The target is a DUF1566 domain-containing protein from Xanthomonadales, possibly a single domain of it.

Target sequence: METTPLKILADGTEIPATDPRTDHVAVLFPDTGWMVACDALTNREGEAHATADDVDADAKQLHLLGFNDWINAPLDEVWLRHVLKHDRYAPAVDTHLFPDLPTDDWYWTSTPAPWSAESAFFVYLHDGLVSYCPRDLSGFGLACRRARQ

Starting minibinder sequence: SIFDLDFNNVSELFSFLFEEYEKLAKELGFTESMSALEVYKLIVEAGYSEEEAILLISVAFHAKEIRKVGKEVGVNPVDVQRVIYEKILENQ

All structures here were generated by a model, and every effect on binding was predicted from them rather than measured.

The first candidate combined S15G and R82Y, and was predicted to weaken binding. In the binder's first helix, Ser15 had rested against target Pro114, which glycine only grazed. In the fifth helix, Arg82 had hydrogen-bonded to the backbone of target His86, Arg88 and Asp127, whereas tyrosine kept only the packing on His86. Either loss could have been responsible, and the starting design remained the reference, the best design so far.

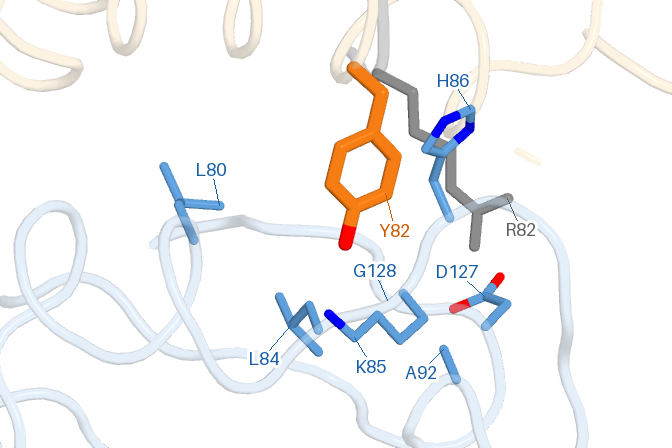
R82Y near target Lys85, His86 and Asp127, with the old side chain in gray, the new one in orange and target residues in blue. Only one of the repeated predictions is pictured each time, with dashes for its possible hydrogen bonds; the discussion ignores those that don't recur across predictions.

Swapping in A63M and V78H made the design far less likely to bind, by the model. Methionine, in the fourth helix, traded alanine's contact with target Trp106 for Phe122, Tyr124 and Leu129. Histidine, in the fifth, gave up valine's packing on target Asp127 and Leu129, touching Tyr89 and Gly128 and bonding to the backbone of His86 and Asp127 instead. Despite these new contacts, one or both side chains may have been too bulky.

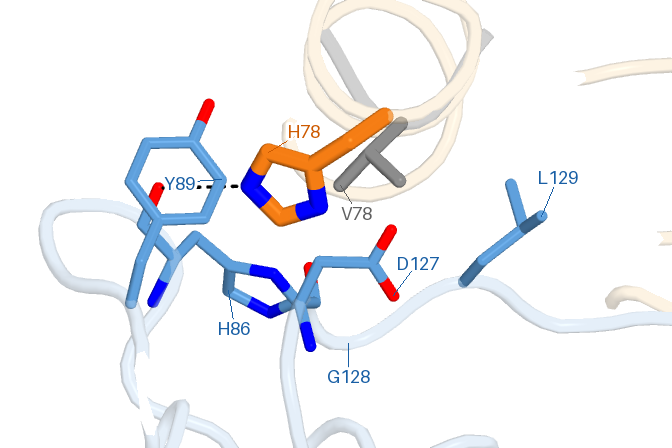
V78H among target His86, Tyr89, Asp127, Gly128 and Leu129.

F14W with F18Y, both in the first helix, was predicted to strengthen binding. Phe14 had packed against target Trp115 and Phe121; tryptophan kept these and also reached Val130, Ser131 and Tyr132. Tyr18 lay against target Trp115 as phenylalanine had. The broader indole ring plausibly covered this aromatic patch better, although the pair alone could not show which swap mattered. This candidate became the reference.

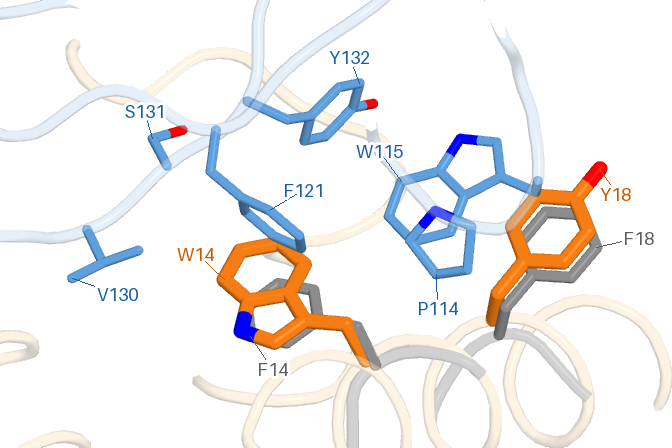
F14W and F18Y beside target Trp115, Phe121, Val130 and Tyr132.

E86D left predicted binding essentially unchanged. Glu86, in the binder's fifth helix, had packed against and hydrogen-bonded to target His86, which the shorter aspartate scarcely reached. That interaction apparently contributed little, and the reference kept its glutamate.

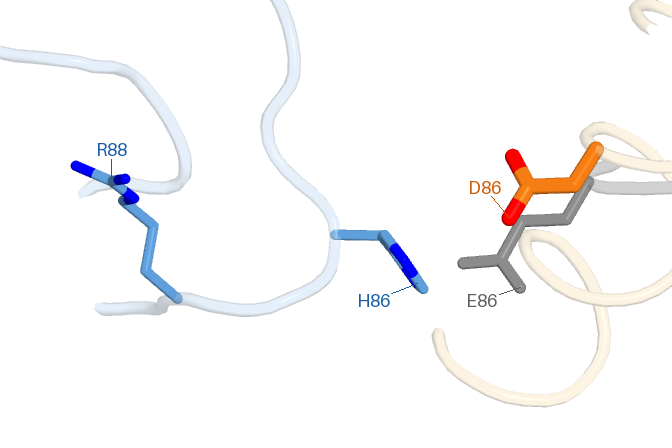
E86D near target His86 and Arg88.

With V78L alone, the model judged binding much less likely. Leucine touched target Asp127 and Leu129 just as valine had, but elsewhere binder Trp14 lost target Ser131, and binder Arg82 lost a hydrogen bond to the backbone of target Lys85. As with histidine, a larger side chain here may have kept the binder from seating closely.

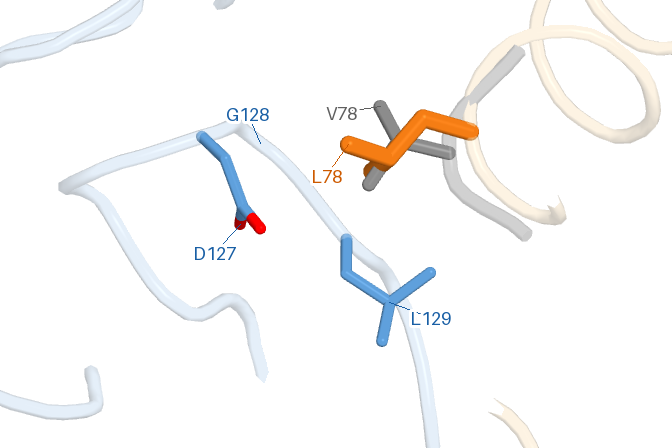
V78L against target Asp127, Gly128 and Leu129.

The next candidate, R67Q, was about as likely to bind as the reference, by the model. Arg67, in the fourth helix, had formed a salt bridge with target Asp127 and packed against Leu129. Glutamine kept only the packing, which suggested that the charge pair was dispensable, perhaps because water competes well for such pairs. The swap was not carried forward.

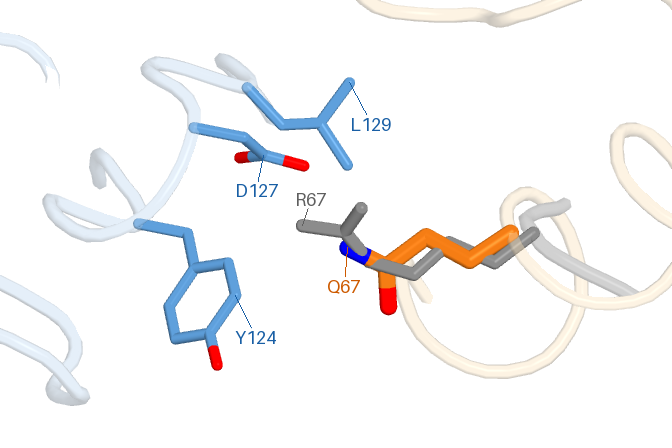
R67Q beside target Tyr124, Asp127 and Leu129.

S58M and Q81F together were predicted to weaken binding sharply. Position 58, in the third helix, only brushed the target with either residue. Gln81, in the fifth helix, had packed against target Val130 and hydrogen-bonded to its backbone. Phenylalanine packed against Val130 and Leu129 but could not make that bond. Leaving a backbone polar group without its partner was a plausible cost, though the methionine could not be ruled out.

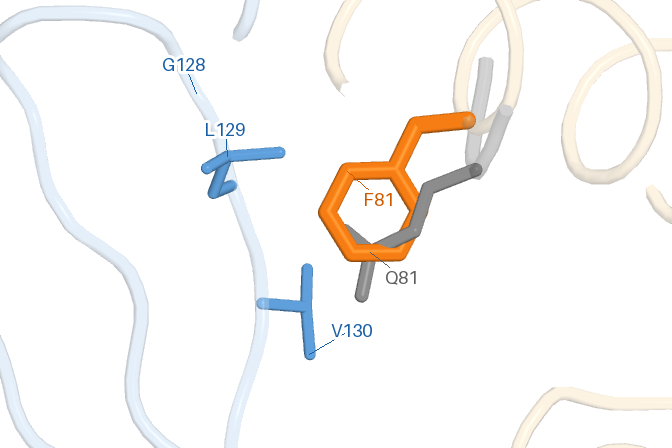
Q81F next to target Gly128, Leu129 and Val130.

S11A, in the first helix, made binding more likely, by the model. Serine had only skimmed the target around Pro114 and Phe121, whereas alanine packed against both. A methyl group probably suited these nonpolar rings better than a hydroxyl, and alanine also favors helices. Elsewhere, binder Arg67 gained target Tyr124 and binder Leu89 gained target Asp76, while binder Ser15 and Val59 lost some packing. The reference now carried S11A, F14W and F18Y.

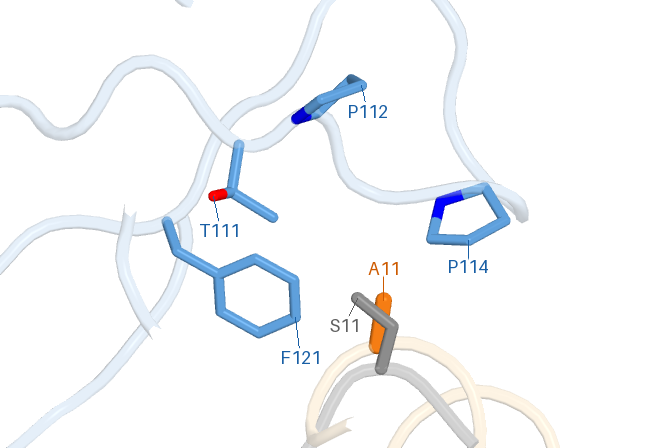
S11A facing target Thr111, Pro112, Pro114 and Phe121.

Pairing R67Q with L89P was predicted to weaken binding. Gln67 replaced the salt bridge to target Asp127 with a hydrogen bond and lost Tyr124. Leu89, late in the fifth helix, had packed against target Asp76, Leu80 and Arg81, with a backbone hydrogen bond to Arg81; proline made no lasting contact. Binder Glu90 also came close to the like-charged target Glu77. Since R67Q had been neutral on the earlier reference, the helix-disrupting proline was the likelier cause.

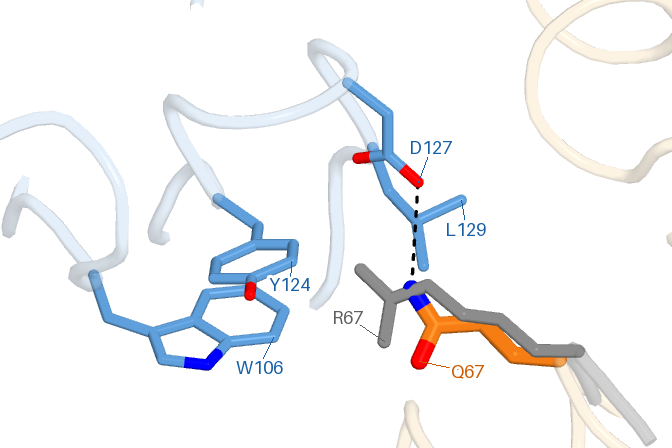
R67Q with target Trp106, Tyr124, Asp127 and Leu129.

For V59M, in the third helix, the model saw no real change in binding. Methionine preserved valine's backbone hydrogen bond to target Tyr132 and added packing against Trp115 and Tyr132. The extra contact brought no predicted benefit, possibly because ordering a flexible side chain has its own cost, and Val59 stayed.

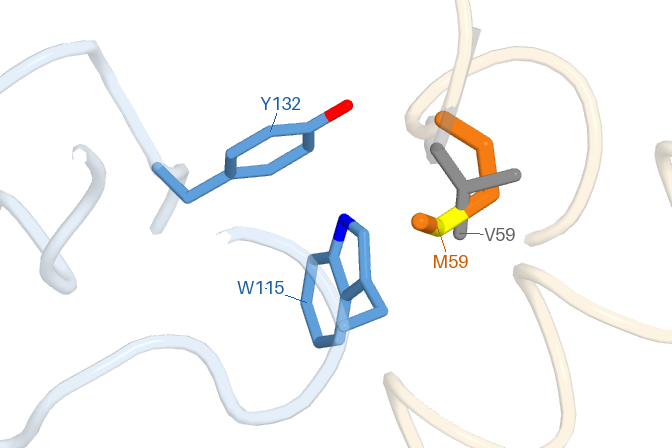
V59M alongside target Trp115 and Tyr132.

A candidate carrying V10T and L89E was far less likely to bind, by the model. Val10, in the first helix, had packed against target Leu75, Asp76 and Leu80. Threonine added a hydrogen bond to Asp76 but lost Leu75, while Glu89 made only glancing contact with target Leu80 and Arg81. Binder Ala11 also lost its packing. Both swaps put polar groups where nonpolar ones had met target leucines, a likely reason, though their shares could not be separated.

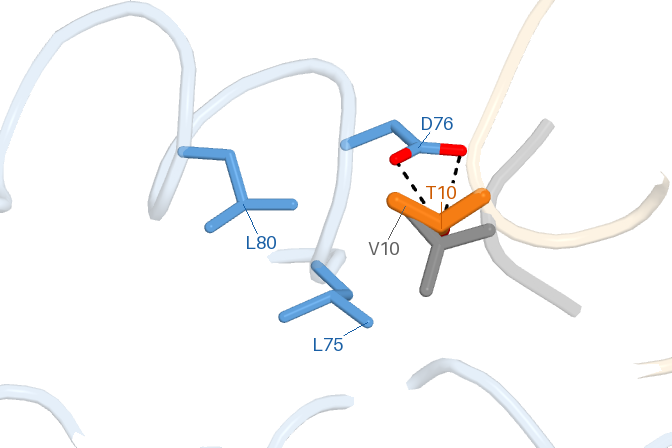
V10T near target Leu75, Asp76 and Leu80.

The reversion W14F was predicted to weaken binding greatly. Phenylalanine still touched target Trp115, Phe121 and Tyr132, but no longer Val130 or Ser131. Because binder Ala11 and Tyr18 were still present, this candidate isolated the value of Trp14, whose reach across the target's strand was the probable advantage. The reference kept the tryptophan.

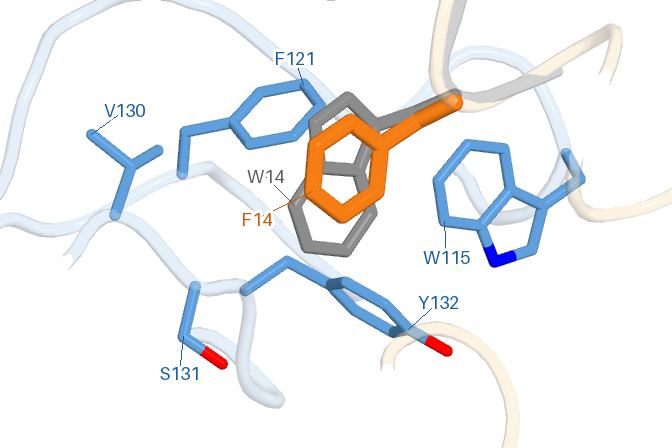
W14F among target Trp115, Phe121, Val130, Ser131 and Tyr132.

Q81L on its own made predicted binding much weaker. Leucine lost both the hydrogen bond and the packing that glutamine had made with target Val130, and leaned on Leu129 instead. Binder Ala63 also came away from target Trp106. Together with the phenylalanine result, this suggested that nonpolar contact could not replace glutamine's amide.

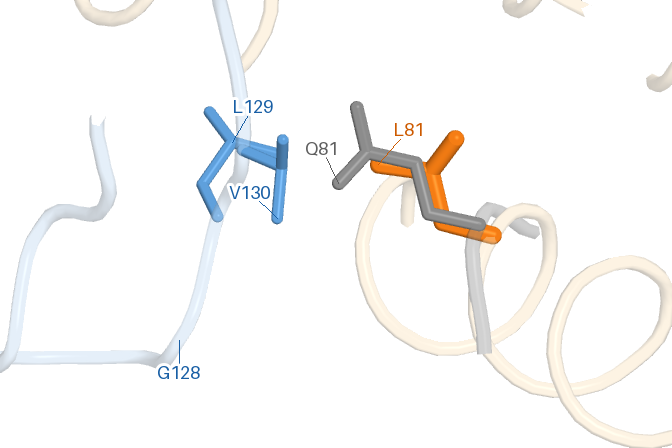
Q81L beside target Gly128, Leu129 and Val130.

The model also rated Q81R with E86S far less likely to bind. Arginine retained the hydrogen bond to the backbone of target Val130, but its packing shifted to Leu129. Ser86 lost the bond to target His86, although giving that up had been harmless with aspartate. Suspicion therefore fell mainly on position 81, where a hydrogen-bond donor seemed insufficient without glutamine's size, neutrality and fit against Val130.

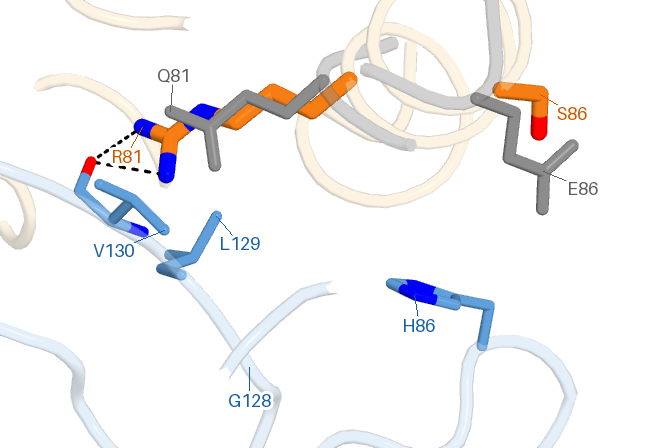
Q81R and E86S near target His86, Gly128, Leu129 and Val130.

When W14F was combined with L89E, binding was predicted to weaken severely. Phe14 again fell short of target Val130 and Ser131, and Glu89 again gave up leucine's packing and its backbone bond to target Arg81. Since W14F alone had caused a large drop, this candidate could not reveal the glutamate's own cost.

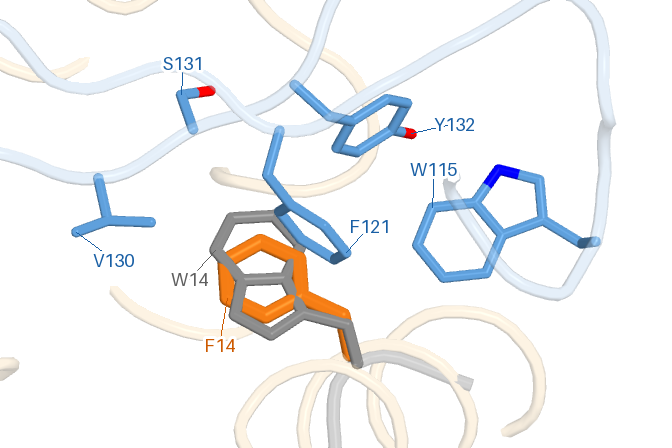
W14F facing target Trp115, Phe121, Val130, Ser131 and Tyr132.

N9S and V78S made no appreciable difference to predicted binding. Position 9, in the loop before the first helix, only grazed target Asp76 with either residue. Ser78 kept valine's packing on target Leu129 and exchanged its other contacts for a hydrogen bond to the backbone of Asp127. Set beside leucine and histidine, serine suggested that small size mattered more here than nonpolar character. Neither swap was retained.

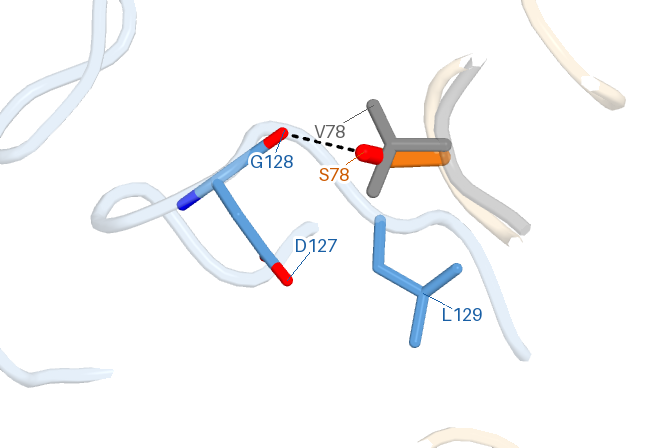
V78S next to target Asp127, Gly128 and Leu129.

A11L with Y85E left the design much less likely to bind, by the model. Leucine kept alanine's contacts with target Pro114 and Phe121 and added Thr111, but neighboring binder Trp14 lost target Ser131. In the fifth helix, Tyr85 had spanned target Leu80 and Val130, while glutamate touched only Leu80. Crowding at position 11, a charge against nonpolar surface at position 85, or both could have explained the drop.

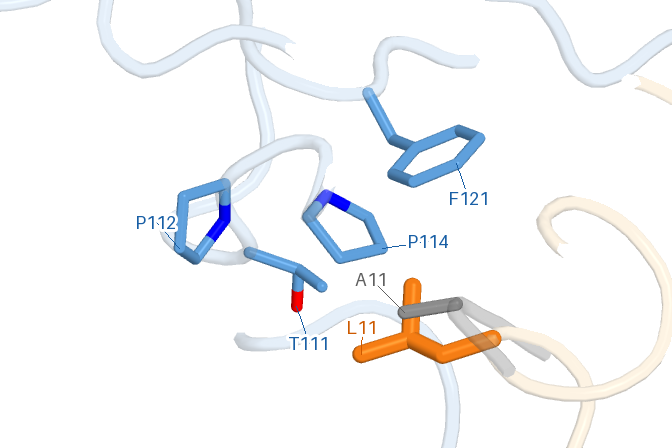
A11L against target Thr111, Pro112, Pro114 and Phe121.

Combining W14F with V39T was predicted to weaken binding substantially. Position 39, in the binder's second helix, had no persistent target contact as either valine or threonine. Phe14 once more lacked the contacts with target Val130 and Ser131, so losing the tryptophan was probably enough to account for the result.

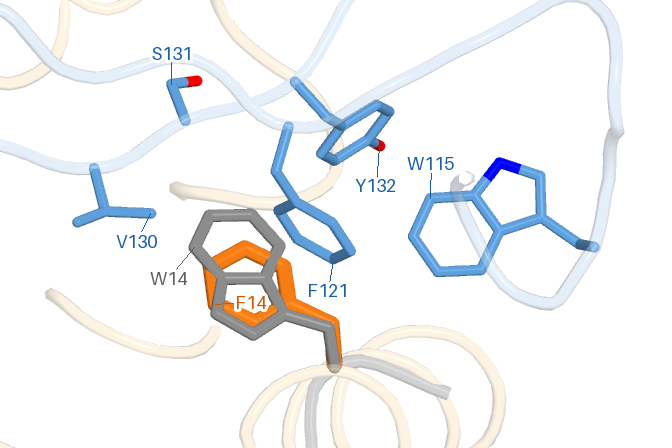
W14F with target Trp115, Phe121, Val130, Ser131 and Tyr132.

The best design overall carried S11A, F14W and F18Y. By the model, it was far more likely to bind than the starting design, and its interface was predicted with confidence.

Final sequence: SIFDLDFNNVAELWSFLYEEYEKLAKELGFTESMSALEVYKLIVEAGYSEEEAILLISVAFHAKEIRKVGKEVGVNPVDVQRVIYEKILENQ

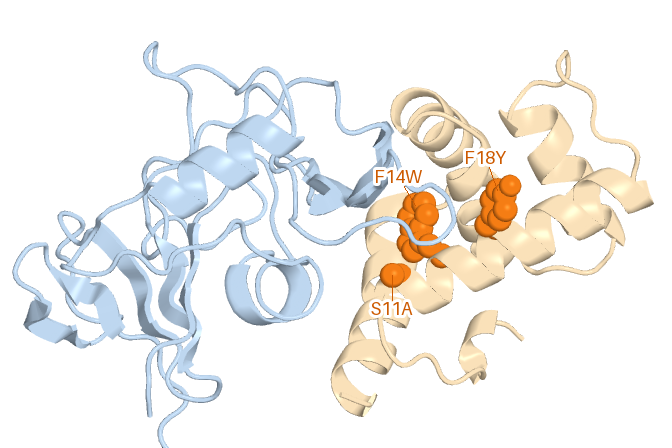
The whole final complex, with the target in pale blue, the binder in pale orange and the side chains that differ from the start as orange spheres.

Against this target, the predictions favored a binder whose first and fifth helices carried most of the interface. The clearest preferences were for tryptophan at binder position 14, spanning target Trp115, Phe121 and Val130 through Tyr132, and for glutamine at 81, packing against target Val130 and bonding to its backbone. Small side chains suited two other binder positions: alanine at 11, against target Pro114 and Phe121, and valine or perhaps serine at 78, by target Asp127 and Leu129.

With less certainty, because they were changed only in pairs, the predictions favored binder Val10, Tyr85 and Leu89 covering the surface around target Leu80, along with alanine at 63 and arginine at 82. Binder Tyr18 lay against target Trp115, but its own contribution remained unknown. Binder positions 59, 67 and 86 each tolerated a swap without gain.

The predictions argued against shrinking binder position 14, replacing Gln81 or enlarging 78, and more tentatively against bulk at 11, proline at 89, and polar or charged groups at 10, 85 and 89. Additional contacts were no guarantee of better predicted binding: the favored side chains appeared to match both the chemistry and the space that the target offered.